# Computed effects of Fv edits against a HicB family antitoxin

Target, a bacterial type II toxin-antitoxin system HicB family antitoxin: MRESDRYVKVVSWSEEDGCYVGMAPGLFSGGCHGDDQQAVFDELVQIVEEWIAHFNSRGEPLPPPTSGRIEQLLHLPAAE

Starting antibody Fv, VH then VL, each numbered sequentially: VH: DVQLQESGPSLVKPSQTLSLTCSVTGDSITKLQWSWIRKFPGNRLEYMGYVGYKGNTYYNPSLKSRISITRDTSKNQYYLDLNSVTTEDTATYYCANMQLFYWGQGTLVTVSA VL: DIVLTQSPATLSVTPGNSVSLSCRASQSVLHVLHWYQQKSHESPRLLIKFASIRSSGIPSRFSGSGSGTDFTLSINSVETEDFGMYFCQQGLQLPLTFGGGTKLEIK

Co-folded model of the target and the binder:
């Protein structure tokens, strides 16, 4: 299990942009986009890994893990 | 250890294109996202857009077809072009990486006849 | 766009006293809210990232709290070097947006 696995990565189709968009909610906005869904996801994984490496090299703490918090990341209504 | 430096003209006439260069040292612009941000008189900050991994771009819809952000990976530089400027485009322009929180020093661009 | 509203617009304080600055978002930004200090003719200086994580080299008198829509930057025992503008910035949604700022000035 890699440290980047602790952070949710989402790829979805954007009607506005006419392409797939990769995002890491809770870390930073933006990410990557393209016409191949799998390629966009692979690129997004690499972006998050490089981002983590920069924080680690500066000795700075990472933000809290986002895995397991999909409801909060999607701004869904609270469960009953 | 990462440094960003803006360069370009400080005065641009209305209707012309504002063109700036960001020179990056200590990291490669082929990775992550490299942005332009501007600060208007009166301290309002506006995010303009980025160029990122494999040259993908994002532009703030407020700037729509007027903005272009490009890069030259062999020089480790990225660029801002803002077309059809008016006096309302007078601002201090920053290059930045908003994922790692790197900022350039800023360069004031005045749009005046 | 996510609107960030900072208050107060100006905060007058005697050095040695403590202050709190507010940033409110028009919709939840989770914990992706960053605080900057900016002095005249300088670039923004990151103080706090992700609501509560102090950036490297920032004095411990600076702290941040909050999540969702309500965020606070606290400065304990303000020093003369702390006067200037303070901005919040949300990093959750493009376009990234900034608050209008709070000017911290000597009383």
């Amino acid at each position: 299990m890699r440290e980047s696995d602790r952070y949710v990565k989402v790829v979805s189709w954007s009607e506005e942009d006419g392409c797939y968009v990769g995002m890491a909610p809770g870390l930073f906005s933006g990410g990557c986009h393209g016409d191949d869904q799998q390629a966009v996801f692979d690129e997004l994984v690499q972006i998050v890994e490089e981002w983590i490496a920069h924080f680690n090299s500066r000795g700075e703490p990472l933000p809290p893990p986002t895995s397991g918090r999909i409801e909060q990341l999607l701004h869904l209504p609270a469960a009953e | 250890d990462v440094q960003l430096q803006e360069s370009g003209p400080s005065l641009v006439k209305p209707s012309q294109t504002l063109s700036l260069t960001c020179s990056v040292t200590g990291d490669s612009i082929t990775k992550l996202q490299w942005s332009w941000i501007r600060k208007f008189p009166g301290n309002r900050l506006e995010y303009m857009g980025y160029v990122g991994y494999k040259g993908n771009t994002y532009y703030n819809p407020s700037l729509k077809s007027r903005i272009s952000i490009t890069r030259d990976t062999s020089k480790n530089q990225y660029y801002l072009d803002l077309n059809s400027v008016t006096t309302e485009d007078t601002a201090t322009y920053y290059c930045a990486n908003m994922q790692l929180f790197y900022w350039g020093q800023g360069t004031l661009v005045t749009v005046s006849a | 766009d996510i609107v960030l509203t900072q208050s107060p617009a100006t905060l007058s304080v005697t050095p040695g006293n403590s202050v709190s600055l507010s940033c409110r978002a028009s919709q939840s930004v989770l914990h992706v809210l960053h605080w900057y200090q900016q002095k005249s003719h300088e670039s923004p200086r990151l103080l706090i990232k992700f609501a509560s994580i102090r950036s490297s080299g920032i004095p411990s008198r600076f702290s941040g709290s909050g999540s969702g829509t309500d965020f606070t930057l606290s400065i304990n025992s303000v020093e003369t070097e702390d006067f200037g503008m303070y901005f919040c910035q949300q990093g959750l949604q493009l376009p990234l947006t900034f608050g209008g700022g709070t000017k911290l000035e000597i009383k």

All the complexes described here are computational models, and every change in binding is inferred from those models rather than measured.

## Step 1: VL F50I

VL F50 sits in CDR-L2 and packs on target residues L27, W51 and P63. The edit replaces this aromatic ring with the smaller, branched side chain of isoleucine.

Predicted affinity is essentially unchanged, and the starting design remains the parent. In the model, I50 packs on target G26 instead of the three original partners. VH Y58 gains packing on target H33, while VH Y102 loses its hydrogen bond to target R58. The smaller side chain probably covers less of the target, with contacts elsewhere making up the difference.

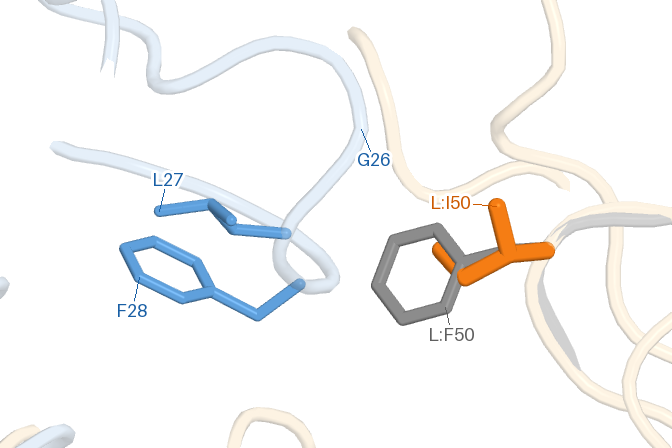
VL F50I, with the old side chain in gray, the new one in orange, and target residues G26, L27 and F28 in blue. Dashes in these pictures mark polar contacts in a single prediction; only those that persist from model to model count as bonds in the text.

## Step 2: VH L100Y and VH F101L

Both edits fall in CDR-H3. In the parent, VH L100 packs on target H54 and F55, while its neighbor F101 makes only marginal contact with F55. The first edit introduces an aromatic ring and the second removes one.

The modelled interface neither improves nor deteriorates appreciably, so the parent is retained. Y100 packs on target W51 and H54, whereas L101 has no steady target contact. VH Y53 also loses its contacts with target Q46. Tyrosine can still offer a broad surface for packing, which may explain why the pair is tolerated, but the two effects cannot be separated.

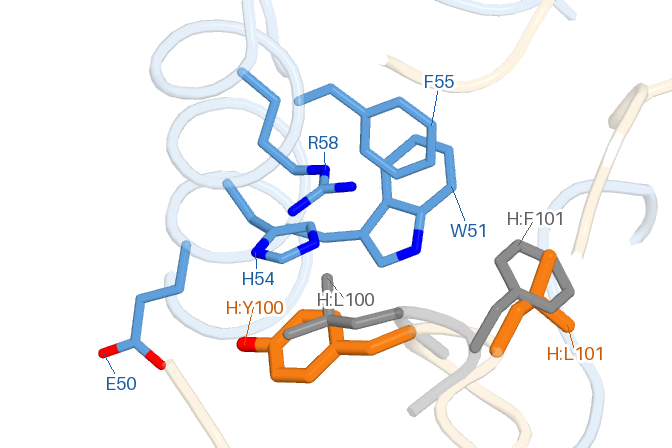
VH L100Y and F101L beside target residues E50, W51, H54, F55 and R58.

## Step 3: VH Y53L and VH N56L

These CDR-H2 edits replace two polar side chains with leucine. VH Y53 packs on target E43 and Q46 and hydrogen-bonds to Q46; VH N56 packs on target H33.

Again the variant is predicted to bind about as well as the parent, which stays in place. L53 keeps its packing on E43 and adds I47, and L56 still packs on H33. Leucine cannot replace the tyrosine's hydrogen bond, but its nonpolar contact with I47 may compensate.

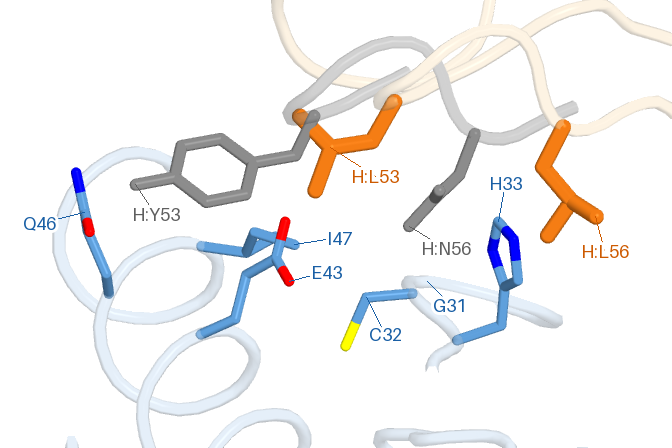
VH Y53L and N56L near target residues G31, C32, H33, E43, Q46 and I47.

## Step 4: VL F50L

This edit returns to VL F50, still packed on target L27, W51 and P63, and substitutes leucine. The side chain remains nonpolar but loses its ring.

The edit is predicted to weaken binding, and the parent is kept. The variant's placement on the target is too uncertain for its new contacts to be read. Loss of the aromatic surface is a possible cause, but isoleucine, which also lacks a ring, is roughly neutral here. The contacts therefore do not settle why leucine fares worse.

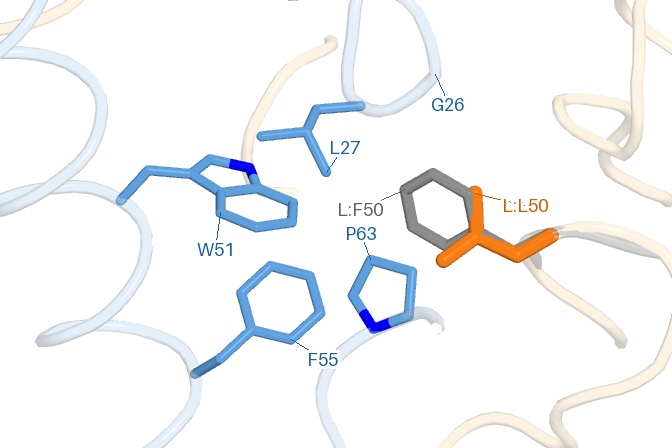
VL F50L laid onto the earlier design's pose, with target residues G26, L27, W51, F55 and P63.

## Step 5: VL L92E

VL L92 lies in CDR-L3, where it has only slight contact with target G26 and S29. The edit exchanges a nonpolar side chain for a negatively charged one.

Predicted affinity increases by a large margin, and the design carrying VL E92 becomes the parent. The E92 side chain hydrogen-bonds to the backbone of target G26. In the same model, VH K54 packs on target E43 and forms a salt bridge with it. A likely reason is that glutamate supplies a polar interaction that leucine cannot, at a position where leucine contributes little.

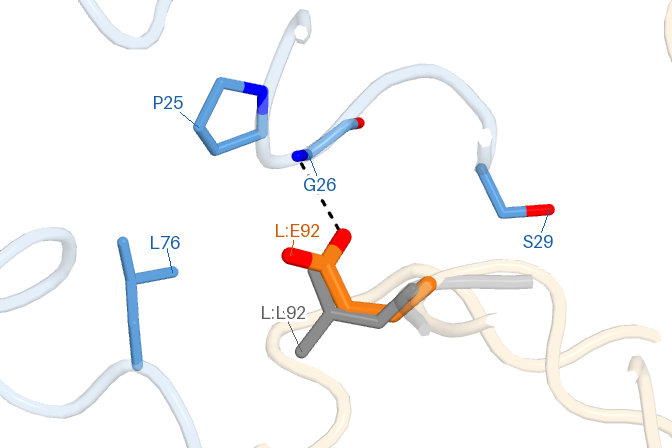
VL L92E and target residues P25, G26, S29 and L76.

## Step 6: VH K54Y

VH K54, in CDR-H2, now packs on target E43 and pairs with it in a salt bridge. The edit puts an uncharged aromatic residue in its place.

The variant underperforms the parent in silico by a wide margin and is not carried forward. Y54 still packs on E43, but the salt bridge is gone, as is a backbone hydrogen bond from VH L100 to target R58. Since packing on E43 survives, loss of lysine's positive charge is the most plausible explanation.

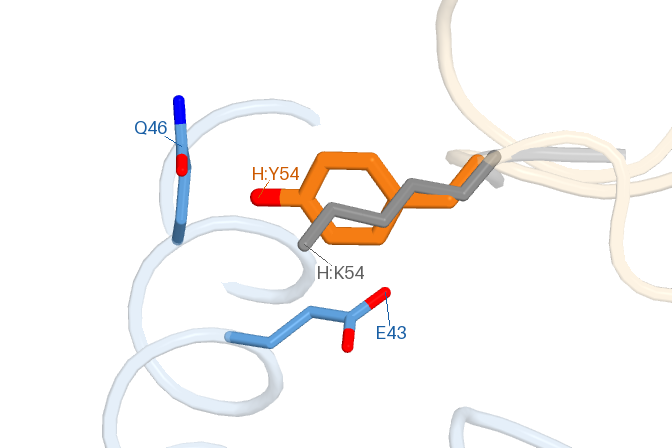
VH K54Y opposite target residues E43 and Q46.

## Step 7: VH Y50S and VL V32L

One edit falls on each chain. VH Y50, in CDR-H2, lies close to target G30 and G31 without packing firmly on them. VL V32, in CDR-L1, packs on target G26. Serine greatly shortens the first side chain, while leucine slightly enlarges the second.

Together they are expected to make a much weaker binder, so the parent stands. S50 has no steady target contact, whereas L32 keeps G26 and adds L27. VH D27 loses its hydrogen bond to target H54, and VH K54 no longer packs on E43. The missing tyrosine surface may contribute, although the pair does not isolate its effect.

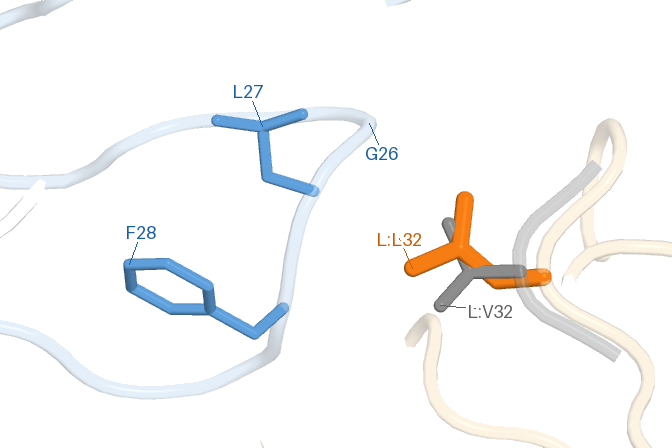
VL V32L with target residues G26, L27 and F28.

## Step 8: VL F50R and VL L94G

In the current parent, VL F50 packs on target L27, W51, F55 and P63, and VL L94 in CDR-L3 packs on S29 and G30. The edits place a positive charge at position 50 and remove the side chain at position 94.

The modelled interface deteriorates severely, leaving the parent unchanged. R50 retains only P63, G94 has no steady contact, and the whole binder shifts on the target. Arginine's charge is probably a poor match for this largely nonpolar patch, but the loss of leucine may matter as well.

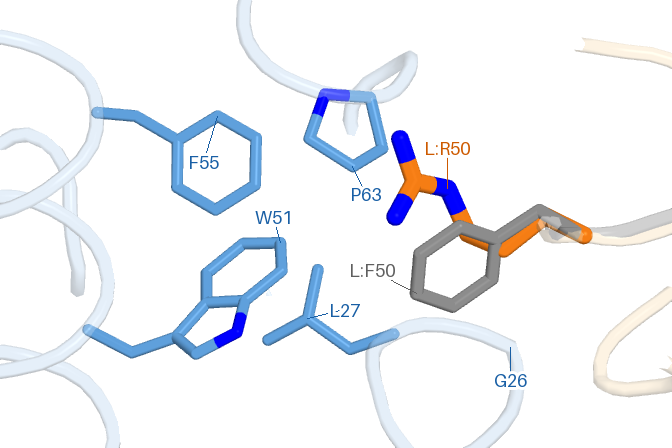
VL F50R, with the old binder laid onto the new pose and target residues G26, L27, W51, F55 and P63.

## Step 9: VH K54A and VH Y102I

VH K54 again starts with packing and a salt bridge to target E43. VH Y102, in CDR-H3, has light contact with target H54 and R58. Alanine removes the charge and most of the side chain at position 54; isoleucine removes the ring and hydroxyl at position 102.

Predicted affinity decreases sharply, and the parent is retained. The variant's pose is too uncertain to yield reliable contacts. Losing the positive charge opposite E43 is a reasonable suspect, but Y102I could also contribute.

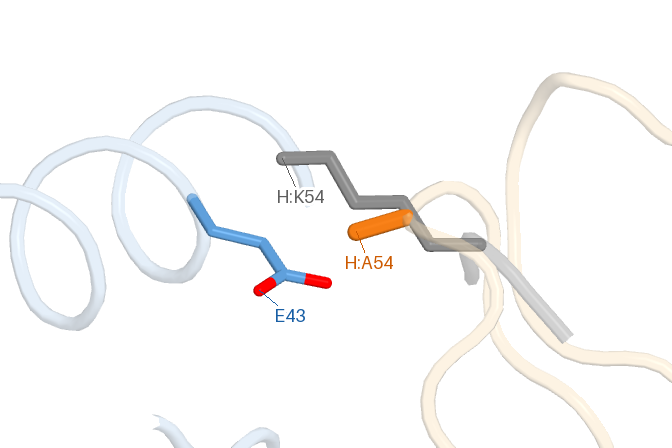
VH K54A near target residue E43.

## Step 10: VH Y50V and VH Y102F

Both tyrosines make light contacts in the parent: VH Y50 with target G30 and G31, and VH Y102 with H54 and R58. Valine removes the ring at position 50, while phenylalanine removes only the hydroxyl at position 102.

The double variant is predicted to bind less well than the parent, which remains the reference. V50 has no steady target contact, although F102 packs on R58. VH K31 loses its salt bridge with target E50, and VH Y53 loses its contacts with E43 and Q46. Reduced reach at position 50 may be part of the cause, but the edits are not tested separately.

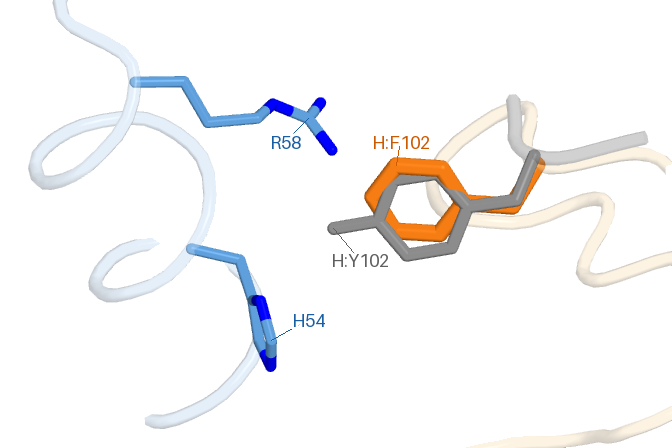
VH Y102F with target residues H54 and R58.

## Step 11: VH L32F and VH N56Y

VH L32, in CDR-H1, packs on target W51, and VH N56, in CDR-H2, packs on H33. Both edits introduce aromatic side chains.

The pair outperforms the parent in silico, and both edits are carried forward. F32 packs on E50 as well as W51, while Y56 maintains contact with H33. VH Y50, F101 and Y102 gain packing on G30, F55 and H54, respectively, even as VH D27 and K31 lose polar contacts. Larger aromatic surfaces probably favor packing here, but credit cannot be divided between the edits.

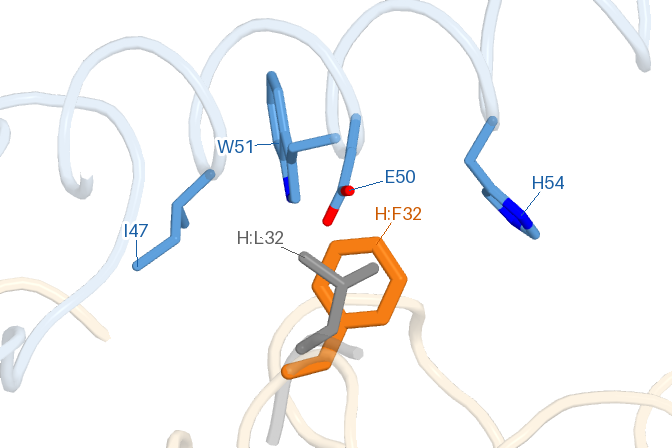
VH L32F alongside target residues I47, E50, W51 and H54.

## Step 12: VL L96S

VL L96, in CDR-L3, has only a glancing contact with target S29. Serine makes this side chain smaller and polar.

There is no clear change in predicted affinity, and the parent is kept. S96 has no steady target contact. The likely reason is simple: leucine has little contact here to lose.

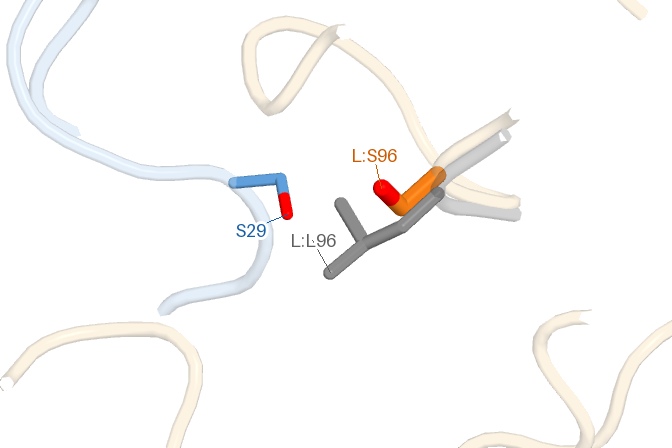
VL L96S next to target residue S29.

## Step 13: VL F50Y and VL G91N

VL F50 packs on target L27, W51 and P63. VL G91, in CDR-L3, forms a hydrogen bond between its backbone and that of S29. The edits add a hydroxyl at position 50 and a polar side chain at position 91.

Despite the added polarity, the variant is predicted to be on par with the parent, which is not replaced. Y50 preserves all three packing contacts and hydrogen-bonds to the backbone of L27. N91 packs on F28 and adds hydrogen bonds to S29. These extra contacts bring no clear predicted gain, and the model does not show why.

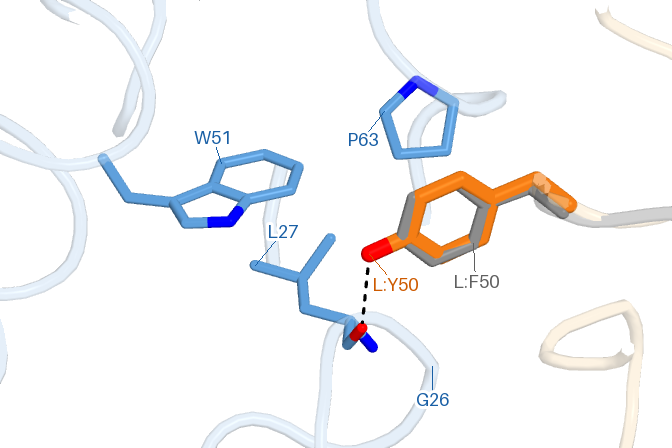
VL F50Y with target residues G26, L27, W51 and P63.

## Step 14: VH Q33Y and VL S56W

VH Q33, in CDR-H1, lies lightly against target S29, G30 and G31. VL S56, in CDR-L2, is near E60. Both edits install bulky aromatic side chains.

The modelled interface deteriorates, so the parent carries on. Y33 nevertheless packs on F28, G30 and G31 and hydrogen-bonds to the backbone of G31, while W56 makes only slight contact with R58 and E60. The visible contacts do not explain the decline; added bulk may carry a cost they do not reveal.

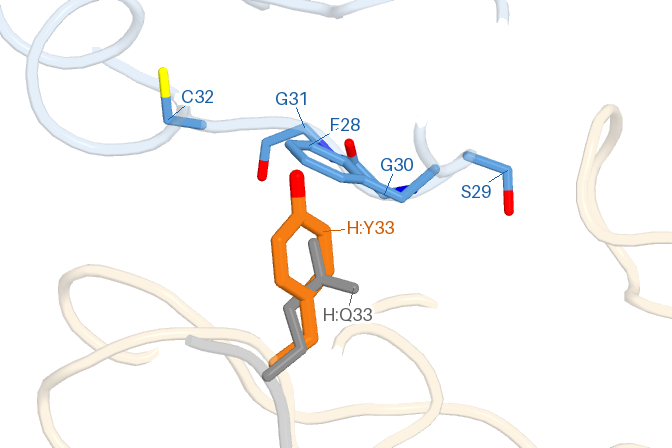
VH Q33Y around target residues F28, S29, G30, G31 and C32.

## Step 15: VH Q33L and VH Q99M

VH Q33 still has only light contact with target S29, G30 and G31. VH Q99, in CDR-H3, packs on F28, and its backbone hydrogen-bonds to W51. Each edit replaces a polar glutamine with a nonpolar side chain.

The pair is predicted to strengthen binding, and the resulting design becomes the parent. L33 packs on G30; M99 packs on both F28 and W51 while retaining the backbone hydrogen bond. Nonpolar side chains probably suit these surfaces better than glutamine, though the separate contributions remain unknown.

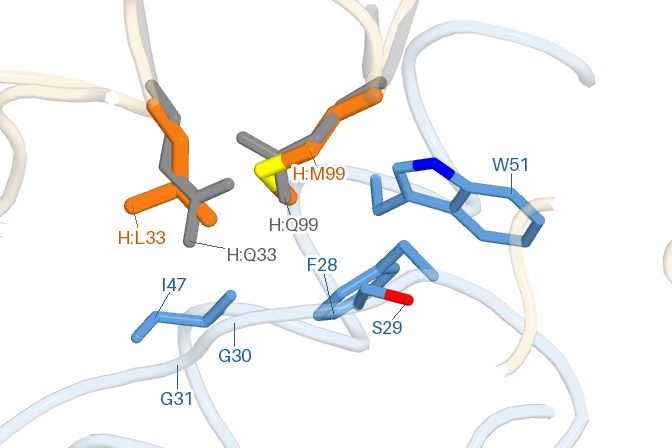
VH Q33L and Q99M with target residues F28, S29, G30, G31, I47 and W51.

## Final design

The design from step 15 is the best overall and is expected to be a far stronger binder than the starting Fv. It combines VH L32F, Q33L, N56Y and Q99M with VL L92E.

Final Fv, VH then VL: VH: DVQLQESGPSLVKPSQTLSLTCSVTGDSITKFLWSWIRKFPGNRLEYMGYVGYKGYTYYNPSLKSRISITRDTSKNQYYLDLNSVTTEDTATYYCANMMLFYWGQGTLVTVSA VL: DIVLTQSPATLSVTPGNSVSLSCRASQSVLHVLHWYQQKSHESPRLLIKFASIRSSGIPSRFSGSGSGTDFTLSINSVETEDFGMYFCQQGEQLPLTFGGGTKLEIK

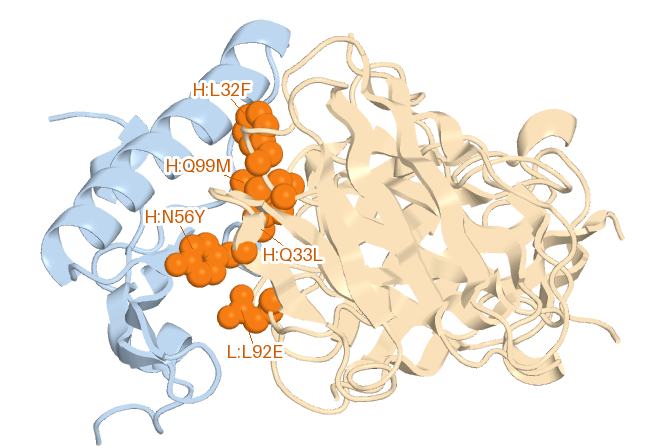
The whole final complex, with the target in pale blue, the binder in pale orange, and side chains that differ from the start shown as orange spheres.

## What this target wants from a binder

The predictions favor a positive charge at VH 54, facing target E43. Tyrosine alone is much worse there, and alanine is much worse when paired with Y102I. At VL 92, they favor glutamate, whose side chain can reach the backbone of G26.

Around target F28, G30 and W51, nonpolar or aromatic side chains at VH 32, 33 and 99 look favorable. However, their gains come from paired edits, and tyrosine at VH 33 accompanies a decline. VH Y56 offers an aromatic contact with H33, although its own contribution is also unresolved. Keeping tyrosine at VH 50 and VH 102 is the cautious choice, because the paired changes tested there are all unfavorable.

VL 50 faces a largely nonpolar patch formed by L27, W51 and P63. Phenylalanine is a sound choice; isoleucine is roughly neutral, as is tyrosine when paired with G91N. Leucine is worse, and arginine is best avoided, with the caveat that it was tested alongside L94G. VL 96 appears more permissive. Across the interface, the predictions favor matching charge and polarity to the local surface over simply adding bulk or contacts.